Target, a protein containing a tyrosine-specific protein phosphatase domain: MIQKLKALFSSNNKHKPSKGAVAHTFEYSKIDDFISIGTNACCVGHFDKKLLKEGVKADLSLDKEHIDQPFGVDYFLWIPITDHHAPTQKQLEVAVQFLDTMKCEGLAVYIHCHEGHGRAPTVAAAYYISQGKSVEEALEYIAKKRSTIHPNKKQIAALRAYEKSLKNK

Starting design, a 69-residue minibinder: QLTELVVDFEVDGVKFRIEFRSPSSRSPKYNPDDDDDPDPVGFFFKFKDGKITEAVALSSDGKEVRVPI

Structure prediction before any mutation:
């Protein structure tokens, strides 16, 4: 058994999570004048200069495996969420408070995870739900501009719980 | 400067180091076996002229742990 374990560790580089933490392609979708969603490739060495020129001055990362180099933005919020996991209700509340503050200051926000297909659209949807959309309306609004979004069942359930919590206030 | 862009947090006796100069392929506190780990909800940073002017760890109980800058 020990020899098999040693051979496994020596013959495989690792069975641990991938070392490649940056998406292969930088791409993003502008959802509206406030929110853009894309890959974590925004933020290698510095925050993307084209986004900065468009007025994106805030970076909201949900990528647990890689921390951005967000130089050039005014604000960076990092809410590390494991890939394929749903945000907690407290994580959604913090994200929405941050987004509310950026909106009040007139600063556009880039929201990302690794690929911008699950975690980032989920958090962006929570913001639009806080603005009065249903879960379905928020996801459709985002998907119209970013058709690759693919939140999973747990992520959708977190959005439904969030929507319900706002109705009970 | 690398040392000027490193922030050390301590939340409930647990230390976190966040480094902006070099890419990191992992969370400052990553433990796949501890779903009940009292991790901060997130980390907030304000920048001006390439320098960090505010750094806050946001805890799930509503506390903010602010690093003196």
């Amino acid at each position: 058994m020990i020899q098999k374990l040693k051979a496994l560790f020596s013959s495989n580089n690792k069975h641990k999570p991938s070392k490649g933490a940056v998406a292969h392609t930088f791409e993003y979708s502008k959802i509206d004048d406030f929110i853009s969603i894309g890959t974590n490739a925004c933020c290698v060495g510095h925050f993307d200069k084209k986004l900065l020129k468009e007025g994106v001055k805030a970076d909201l990362s949900l990528d647990k495996e890689h921390i951005d180099q967000p130089f050039g933005v005014d604000y960076f919020l990092w809410i590390p969420i494991t890939d394929h996991h749903a945000p907690t209700q407290k994580q959604l509340e913090v994200a929405v408070q941050f987004l509310d503050t950026m909106k009040c200051e007139g600063l556009a926000v880039y929201i990302h995870c690794h690929e911008g297909h699950g975690r980032a659209p989920t958090v962006a949807a929570a913001y639009y739900i806080s603005q009065g959309k249903s879960v379905e309306e928020a996801l459709e609004y985002i998907a119209k501009k970013r058709s690759t979004i693919h939140p999973n069942k747990k992520q959708i359930a977190a959005l439904r719980a969030y929507e319900k919590s706002l109705k009970n206030k | 400067q690398l040392t000027e862009l490193v922030v050390d947090f301590e939340v409930d006796g647990v230390k976190f180091r966040i480094e902006f100069r070099s890419p990191s392929s992992r969370s400052p506190k990553y433990n796949p076996d501890d779903d009940d780990d009292p991790d901060p909800v997130g980390f907030f940073f304000k920048f001006k002229d390439g320098k960090i002017t505010e750094a806050v760890a946001l805890s799930s109980d509503g506390k903010e742990v602010r690093v003196p800058i």

The site centered on the target strand from Tyr75 to Ile79, flanked by a loop carrying Ile67, Gln69 and Phe71 and a helix carrying Lys90, Gln91, Val94 and Phe98. In the starting design, Phe43, Phe45 and Phe47 on the binder's fourth strand made backbone hydrogen bonds with target Trp78, Phe76 and Asp74, respectively. All structures here were modeled, and the effects on binding are estimates that no experiment has tested.

The first mutant introduced Arg26Gly and Phe47Lys, and predicted binding became much looser. Binder loop position 26 had no steady contact either way. Lys47 stayed hydrogen-bonded and packed to target Asp74, but lost the ring's contacts with target Pro70 and Phe71, and the binder shifted. A charged side chain probably suited that nonpolar patch poorly, although the glycine may also have contributed.

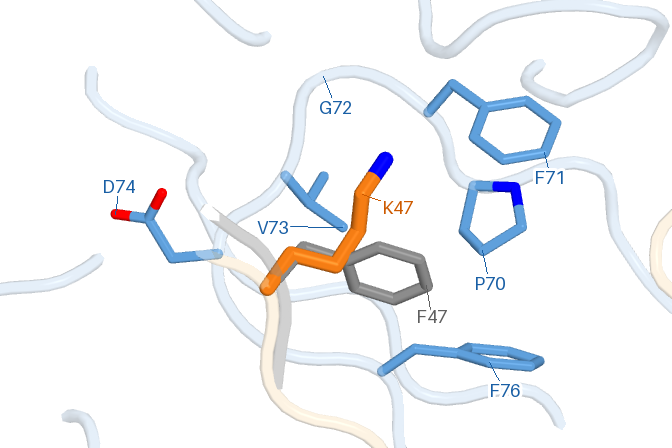
Phe47Lys near target Pro70, Phe71 and Asp74, with the old side chain gray, the new one orange and target residues blue. Here and below, any dashes link polar atoms that lie close in one sampled model; the discussion ignores those that don't recur across predictions.

The Phe44Trp and Phe45Tyr form was predicted to perform far worse than the working design, still the starting sequence. Binder Phe44 had rested against target Tyr75 and Phe98, and binder Phe45 against target Phe76. The mutant could not be placed reliably, so there were no new contacts to read. Larger side chains may have crowded the paired strands.

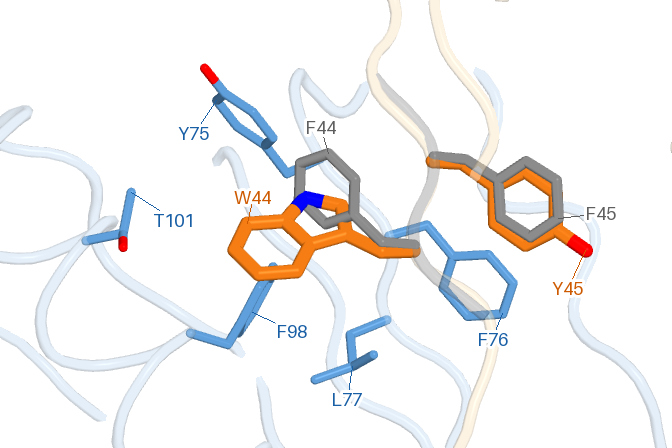
Phe44Trp and Phe45Tyr with target Tyr75, Phe76 and Phe98.

Predicted binding after Phe20Leu, Pro23Asp and Ser24Pro was better than that of the working design. On the binder's second strand, Leu20 kept target Ile67 and Phe71 while giving up Pro70, Phe76 and a backbone hydrogen bond to Gln69. Asp23 only grazed the target, but Pro24 reached target Val44. In the shifted pose, binder Ser22, Arg26 and Pro28 engaged target Phe71, Gln69 and Ile67, respectively. A better-seated binder loop may explain the gain, and all three changes were carried forward.

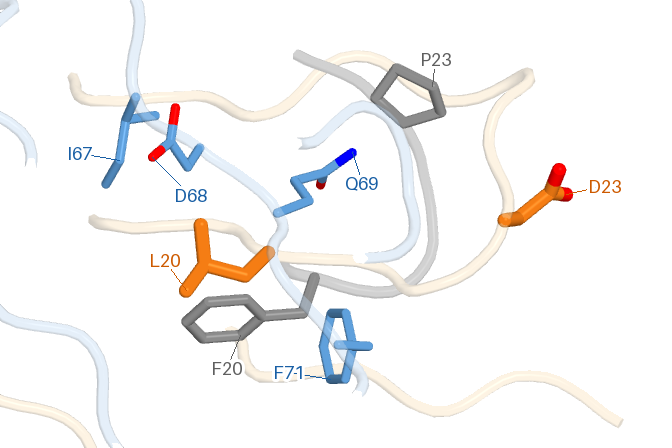
Phe20Leu and Pro23Asp near target Ile67, Gln69 and Phe71, with the old binder overlaid on the new pose.

With Tyr30Lys, Asn31Ser and Phe43Tyr, the binder was expected to bind much less strongly. Tyr43 preserved the backbone bond and packing with target Trp78. On the binder's third strand, however, Lys30 lost the tyrosine's contact with Trp78, and Ser31 lost target His15. Binder residues 20 to 22 also let go of target Phe71 and Gln69. Removing an aromatic partner for Trp78 was one plausible cause.

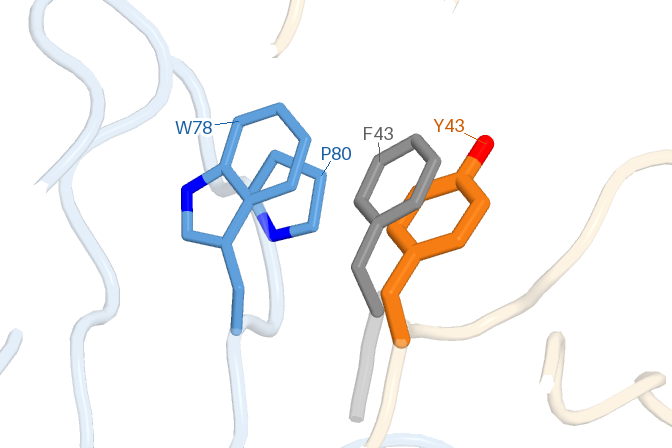
Phe43Tyr beside target Trp78 and Pro80.

The modeled interaction suffered with Asp8Gln and Ser27His. Binder position 8 had no steady contact before or after, and His27 lost the serine's faint touch on target Gln69. As the pose moved, target Ile67 traded binder Leu20 for Tyr30. These contacts offered no clear explanation.

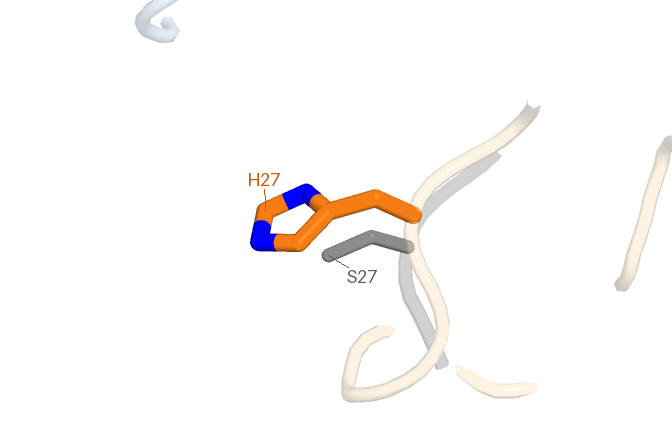
Ser27His, with no target residue close enough to draw.

Introducing Pro28Val, Asp39Asn and Gly42Leu gave looser predicted binding. Leu42, on the binder's fourth strand, gained hydrophobic contacts with target Leu77, Ile79 and Val94. But neutral Asn39 lost the salt bridge to target Lys64 and the packing on Pro80, while Val28 only brushed target Ile67, where proline had rested on both Ile67 and Gln69. The losses in these binder loops may have outweighed the new packing.

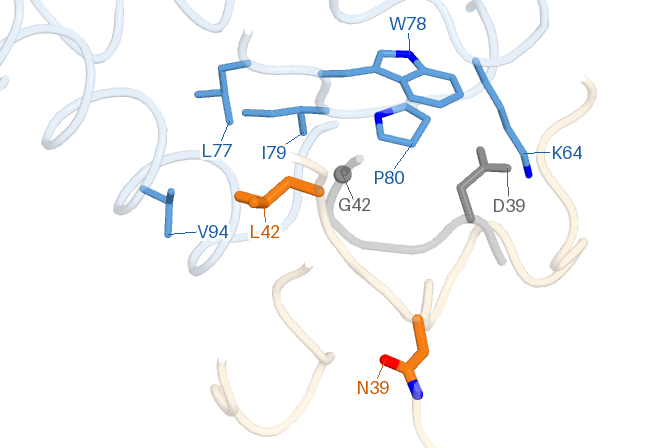
Gly42Leu and Asp39Asn with target Lys64, Leu77, Ile79, Pro80 and Val94.

In the model, the Pro24Val and Tyr30Leu form performed worse than the working design. Binder position 24 exchanged packing on target Val44 for a backbone hydrogen bond to target Gln69, which lost binder Arg26 and Pro28. Leu30 made no steady contact, again suggesting that tyrosine was the better partner for target Trp78.

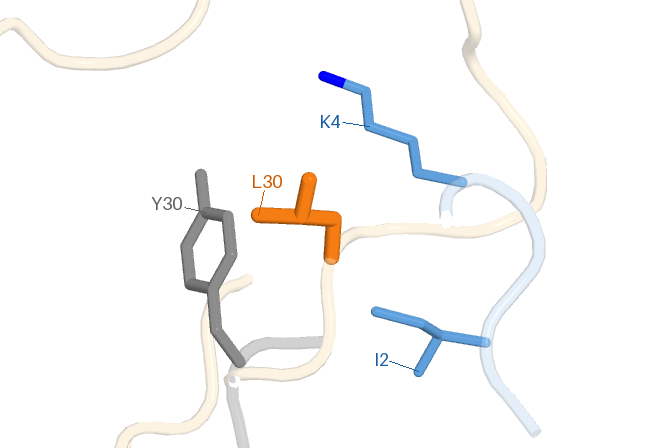
Tyr30Leu near target Ile2 and Lys4, with the old binder overlaid on the new pose.

Computed binding after Leu5Phe and Ser27Ile was worse than that of the working design. Neither residue at position 5, on the binder's first strand, held the target steadily, and Ile27 grazed target Ser18 instead of Gln69. The shifted binder even gained contacts with target Trp78 and Gln69, leaving the decline unexplained.

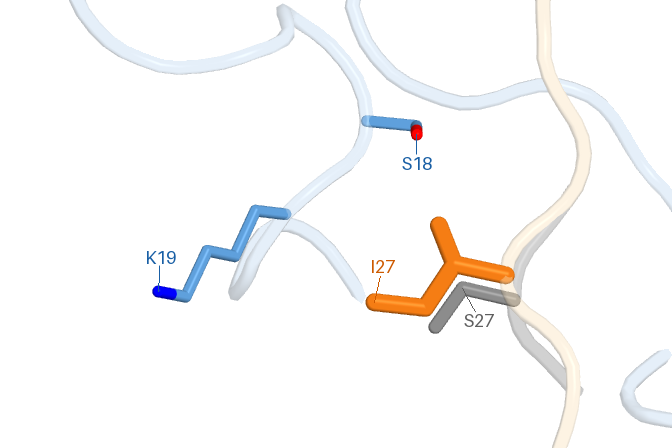
Ser27Ile near target Ser18 and Lys19.

Given Arg26Thr, Asn31His and Val41Phe, the binder was predicted to bind less strongly. Thr26 retained the backbone bond to target Gln69, while His31 lost target His15. Phe41 met the same target helix residues as valine had, Lys90, Gln91 and Val94, so its bulk found no new partner and may have contributed to the accompanying shift in pose.

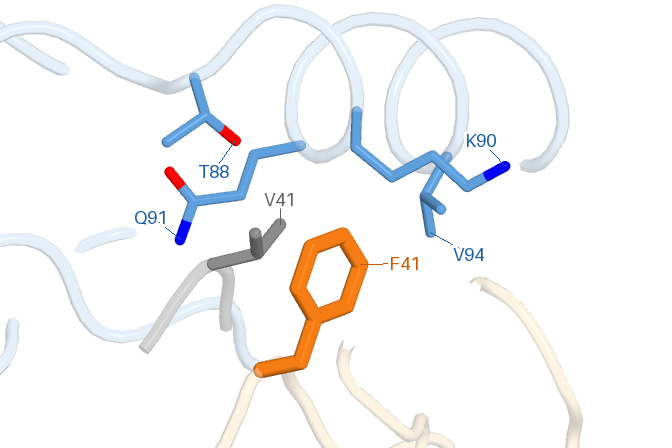
Val41Phe against target Lys90, Gln91 and Val94.

The predicted interaction suffered with Thr3Val and Phe47Met. Binder loop position 3 stayed on target Phe71. Met47 kept the backbone bond to target Asp74 and packed on Phe71, Val73 and Phe76, exchanging packing on Asp74 for Pro70. Flexible methionine may have fitted less firmly than a ring, but the contacts alone did not account for the result.

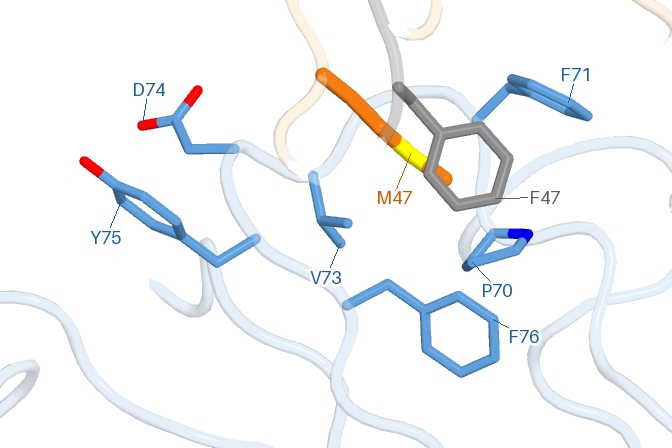
Phe47Met among target Pro70, Phe71, Val73, Asp74 and Phe76.

Introducing Arg21Ser and Leu58Ile gave tighter predicted binding. Ser21 preserved the backbone hydrogen bond to target Gln69. On the binder's fifth strand, Leu58 had only skimmed target Leu77 and Val94, whereas Ile58 packed against Val94 in the adjusted pose. Isoleucine's branched, strand-friendly shape may have helped, though it was never tested alone. Both changes joined the working design.

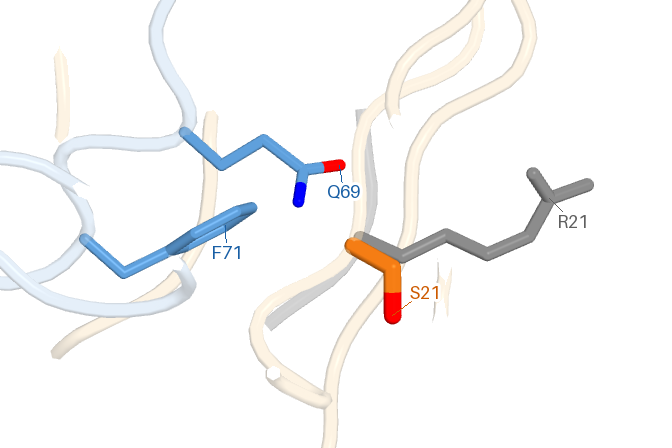
Arg21Ser near target Gln69 and Phe71, with the old binder overlaid on the new pose.

The Asp35Glu and Phe47Leu form was predicted to perform about on a par with the working design, which was retained. Binder loop position 35 had no steady contact in either form. Leu47 kept target Phe71, Val73 and the Asp74 backbone bond, trading Pro70 and Phe76 for Tyr75. Apparently this patch could accept a suitably shaped hydrophobic side chain without a ring.

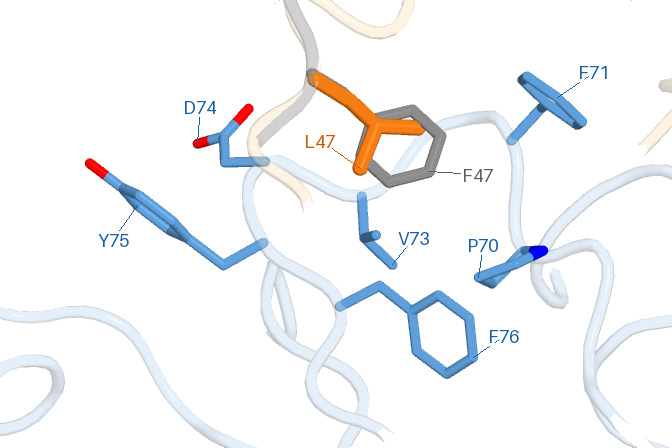
Phe47Leu among target Phe71, Val73, Asp74 and Tyr75.

Modeled binding after Arg26Lys and Ile52Pro was better than that of the working design. Lys26 kept the positive charge and the backbone bond to target Gln69, while Pro52, on the binder's fifth strand, gave up target Phe71. Binder Ile18 regained target Trp78, and binder Phe47 lost target Pro70 and Phe76. This mixed exchange did not clearly explain the improvement. Both changes were carried forward.

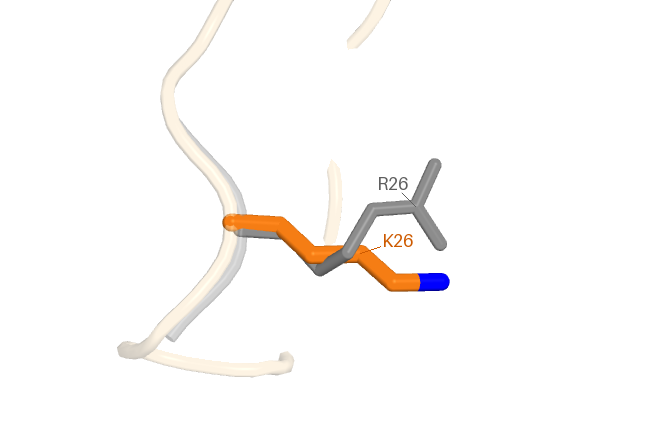
Arg26Lys, with no target residue near enough to appear.

With Asp23Pro and Lys46Ala, the binder was expected to bind less strongly. Pro23 lost a faint contact with target Gln69. Ala46, on the binder's fourth strand, still touched target Tyr75, though a methyl offers a ring less surface than lysine does. The pose also moved, pulling binder Ile18 off target Ile67, and either change could have been responsible.

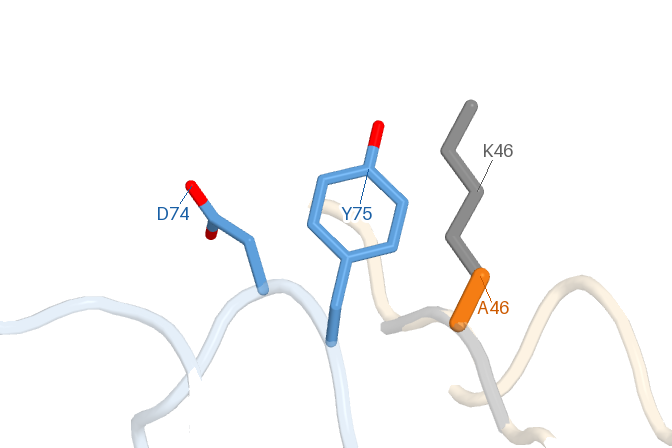
Lys46Ala beside target Asp74 and Tyr75.

The computed interaction was essentially unaffected by Pro24Ser, Phe45Asn and Asp61Glu, so the working design stood. Ser24 packed on target Val44, which proline had by then only grazed, and binder loop position 61 still brushed target Lys90. Asn45 kept both the backbone bond and the packing with target Phe76, suggesting that strand pairing mattered more there than an aromatic side chain.

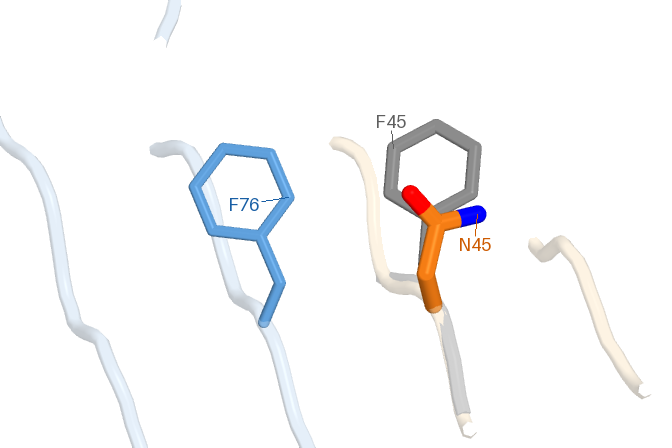
Phe45Asn against target Phe76.

Introducing Pro40Glu and Asp61Ile loosened predicted binding. Binder loop position 40 grazed target Gln91 instead of Pro80, and Ile61 remained at the fringe of target Lys90, now without a complementary charge. The larger losses were nearby, as binder Asp39 left target Pro80 and binder Val41 left target Lys90 and Gln91. The rigid proline may have been positioning its neighbors.

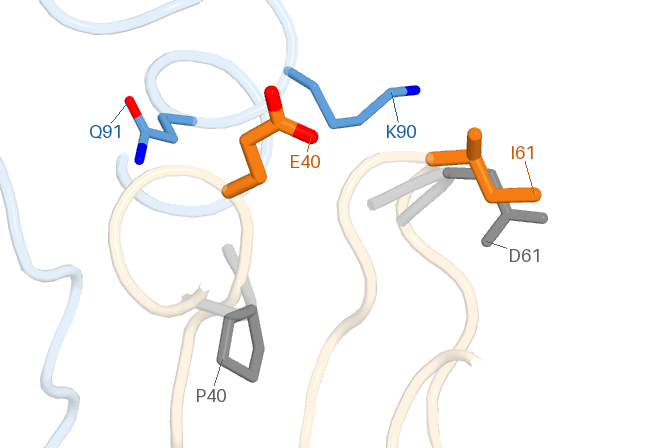
Pro40Glu and Asp61Ile near target Lys90 and Gln91, with the old binder overlaid on the new pose.

The Ser22Arg and Phe45Trp form was modeled as performing worse than the working design. Arg22 stayed on target Phe71, and Trp45 kept its backbone bond and packing with target Phe76. The binder shifted, however, and its Thr3, Ile18 and Leu20 lost target Phe71, Ile67 and Gln69, respectively, though other contacts formed. Extra bulk at either position may have displaced it.

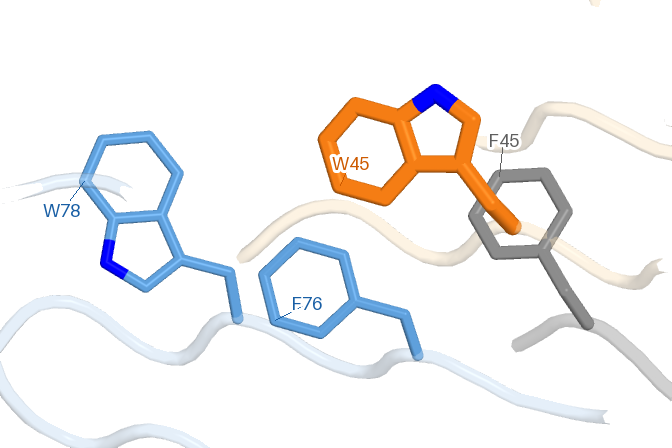
Phe45Trp beside target Phe76 and Trp78.

Predicted binding after Tyr30Leu and Ile58Gln was far worse than that of the working design. This time Leu30 did touch target Trp78, but polar Gln58 lost the hydrophobic contact with target Val94. Binder Ile18 and Leu20 both left target Ile67, and Ile18 also left Trp78. Weaker nonpolar packing on both sides of the paired strands was a plausible cause.

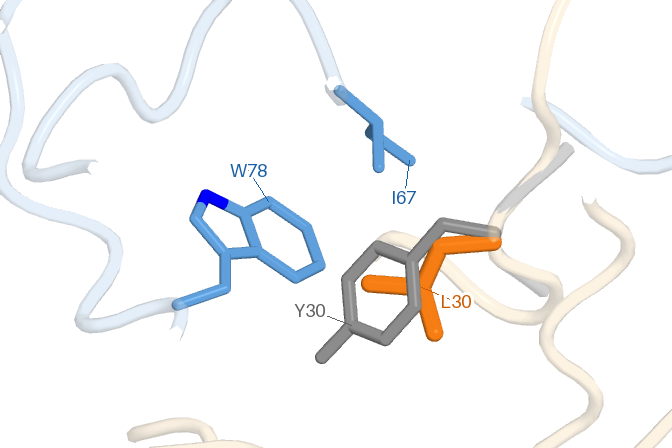
Tyr30Leu near target Ile67 and Trp78, with the old binder overlaid on the new pose.

The best design overall carried Phe20Leu, Arg21Ser, Pro23Asp, Ser24Pro, Arg26Lys, Ile52Pro and Leu58Ile. Its predicted binding was far better than that of the start, and its interface was modeled with confidence.

Final design: QLTELVVDFEVDGVKFRIELSSDPSKSPKYNPDDDDDPDPVGFFFKFKDGKPTEAVAISSDGKEVRVPI

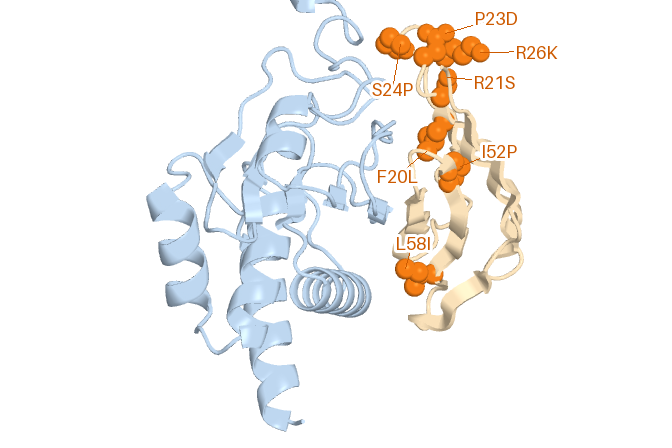
The final complex, with the target pale blue, the binder pale orange and side chains differing from the start as orange spheres.

For this target, the predictions favored a binder strand whose positions 43, 45 and 47 paired with the backbone of target Trp78, Phe76 and Asp74. The best design kept phenylalanine at all three, with binder Phe44 and Lys46 covering target Tyr75. Asparagine at 45 and leucine at 47 appeared tolerable, whereas mutants with larger rings at 44 or 45, or lysine or methionine at 47, fared worse.

Around that strand, the models favored aliphatic side chains at binder 18 and 20 against target Ile67, tyrosine at 30 against target Trp78, and branched hydrophobic residues at 41 and 58 against target Val94. They also favored backbone bonds from binder 21 and 26 to target Gln69, proline at binder 28 and 40, and an acidic binder residue 39 facing target Lys64. Since changes always came in groups, these preferences remain inferences. On that evidence, the things to avoid were polar replacements at binder 30 or 58, extra bulk at 27 or 41, and new packing gained at the expense of the existing loop contacts.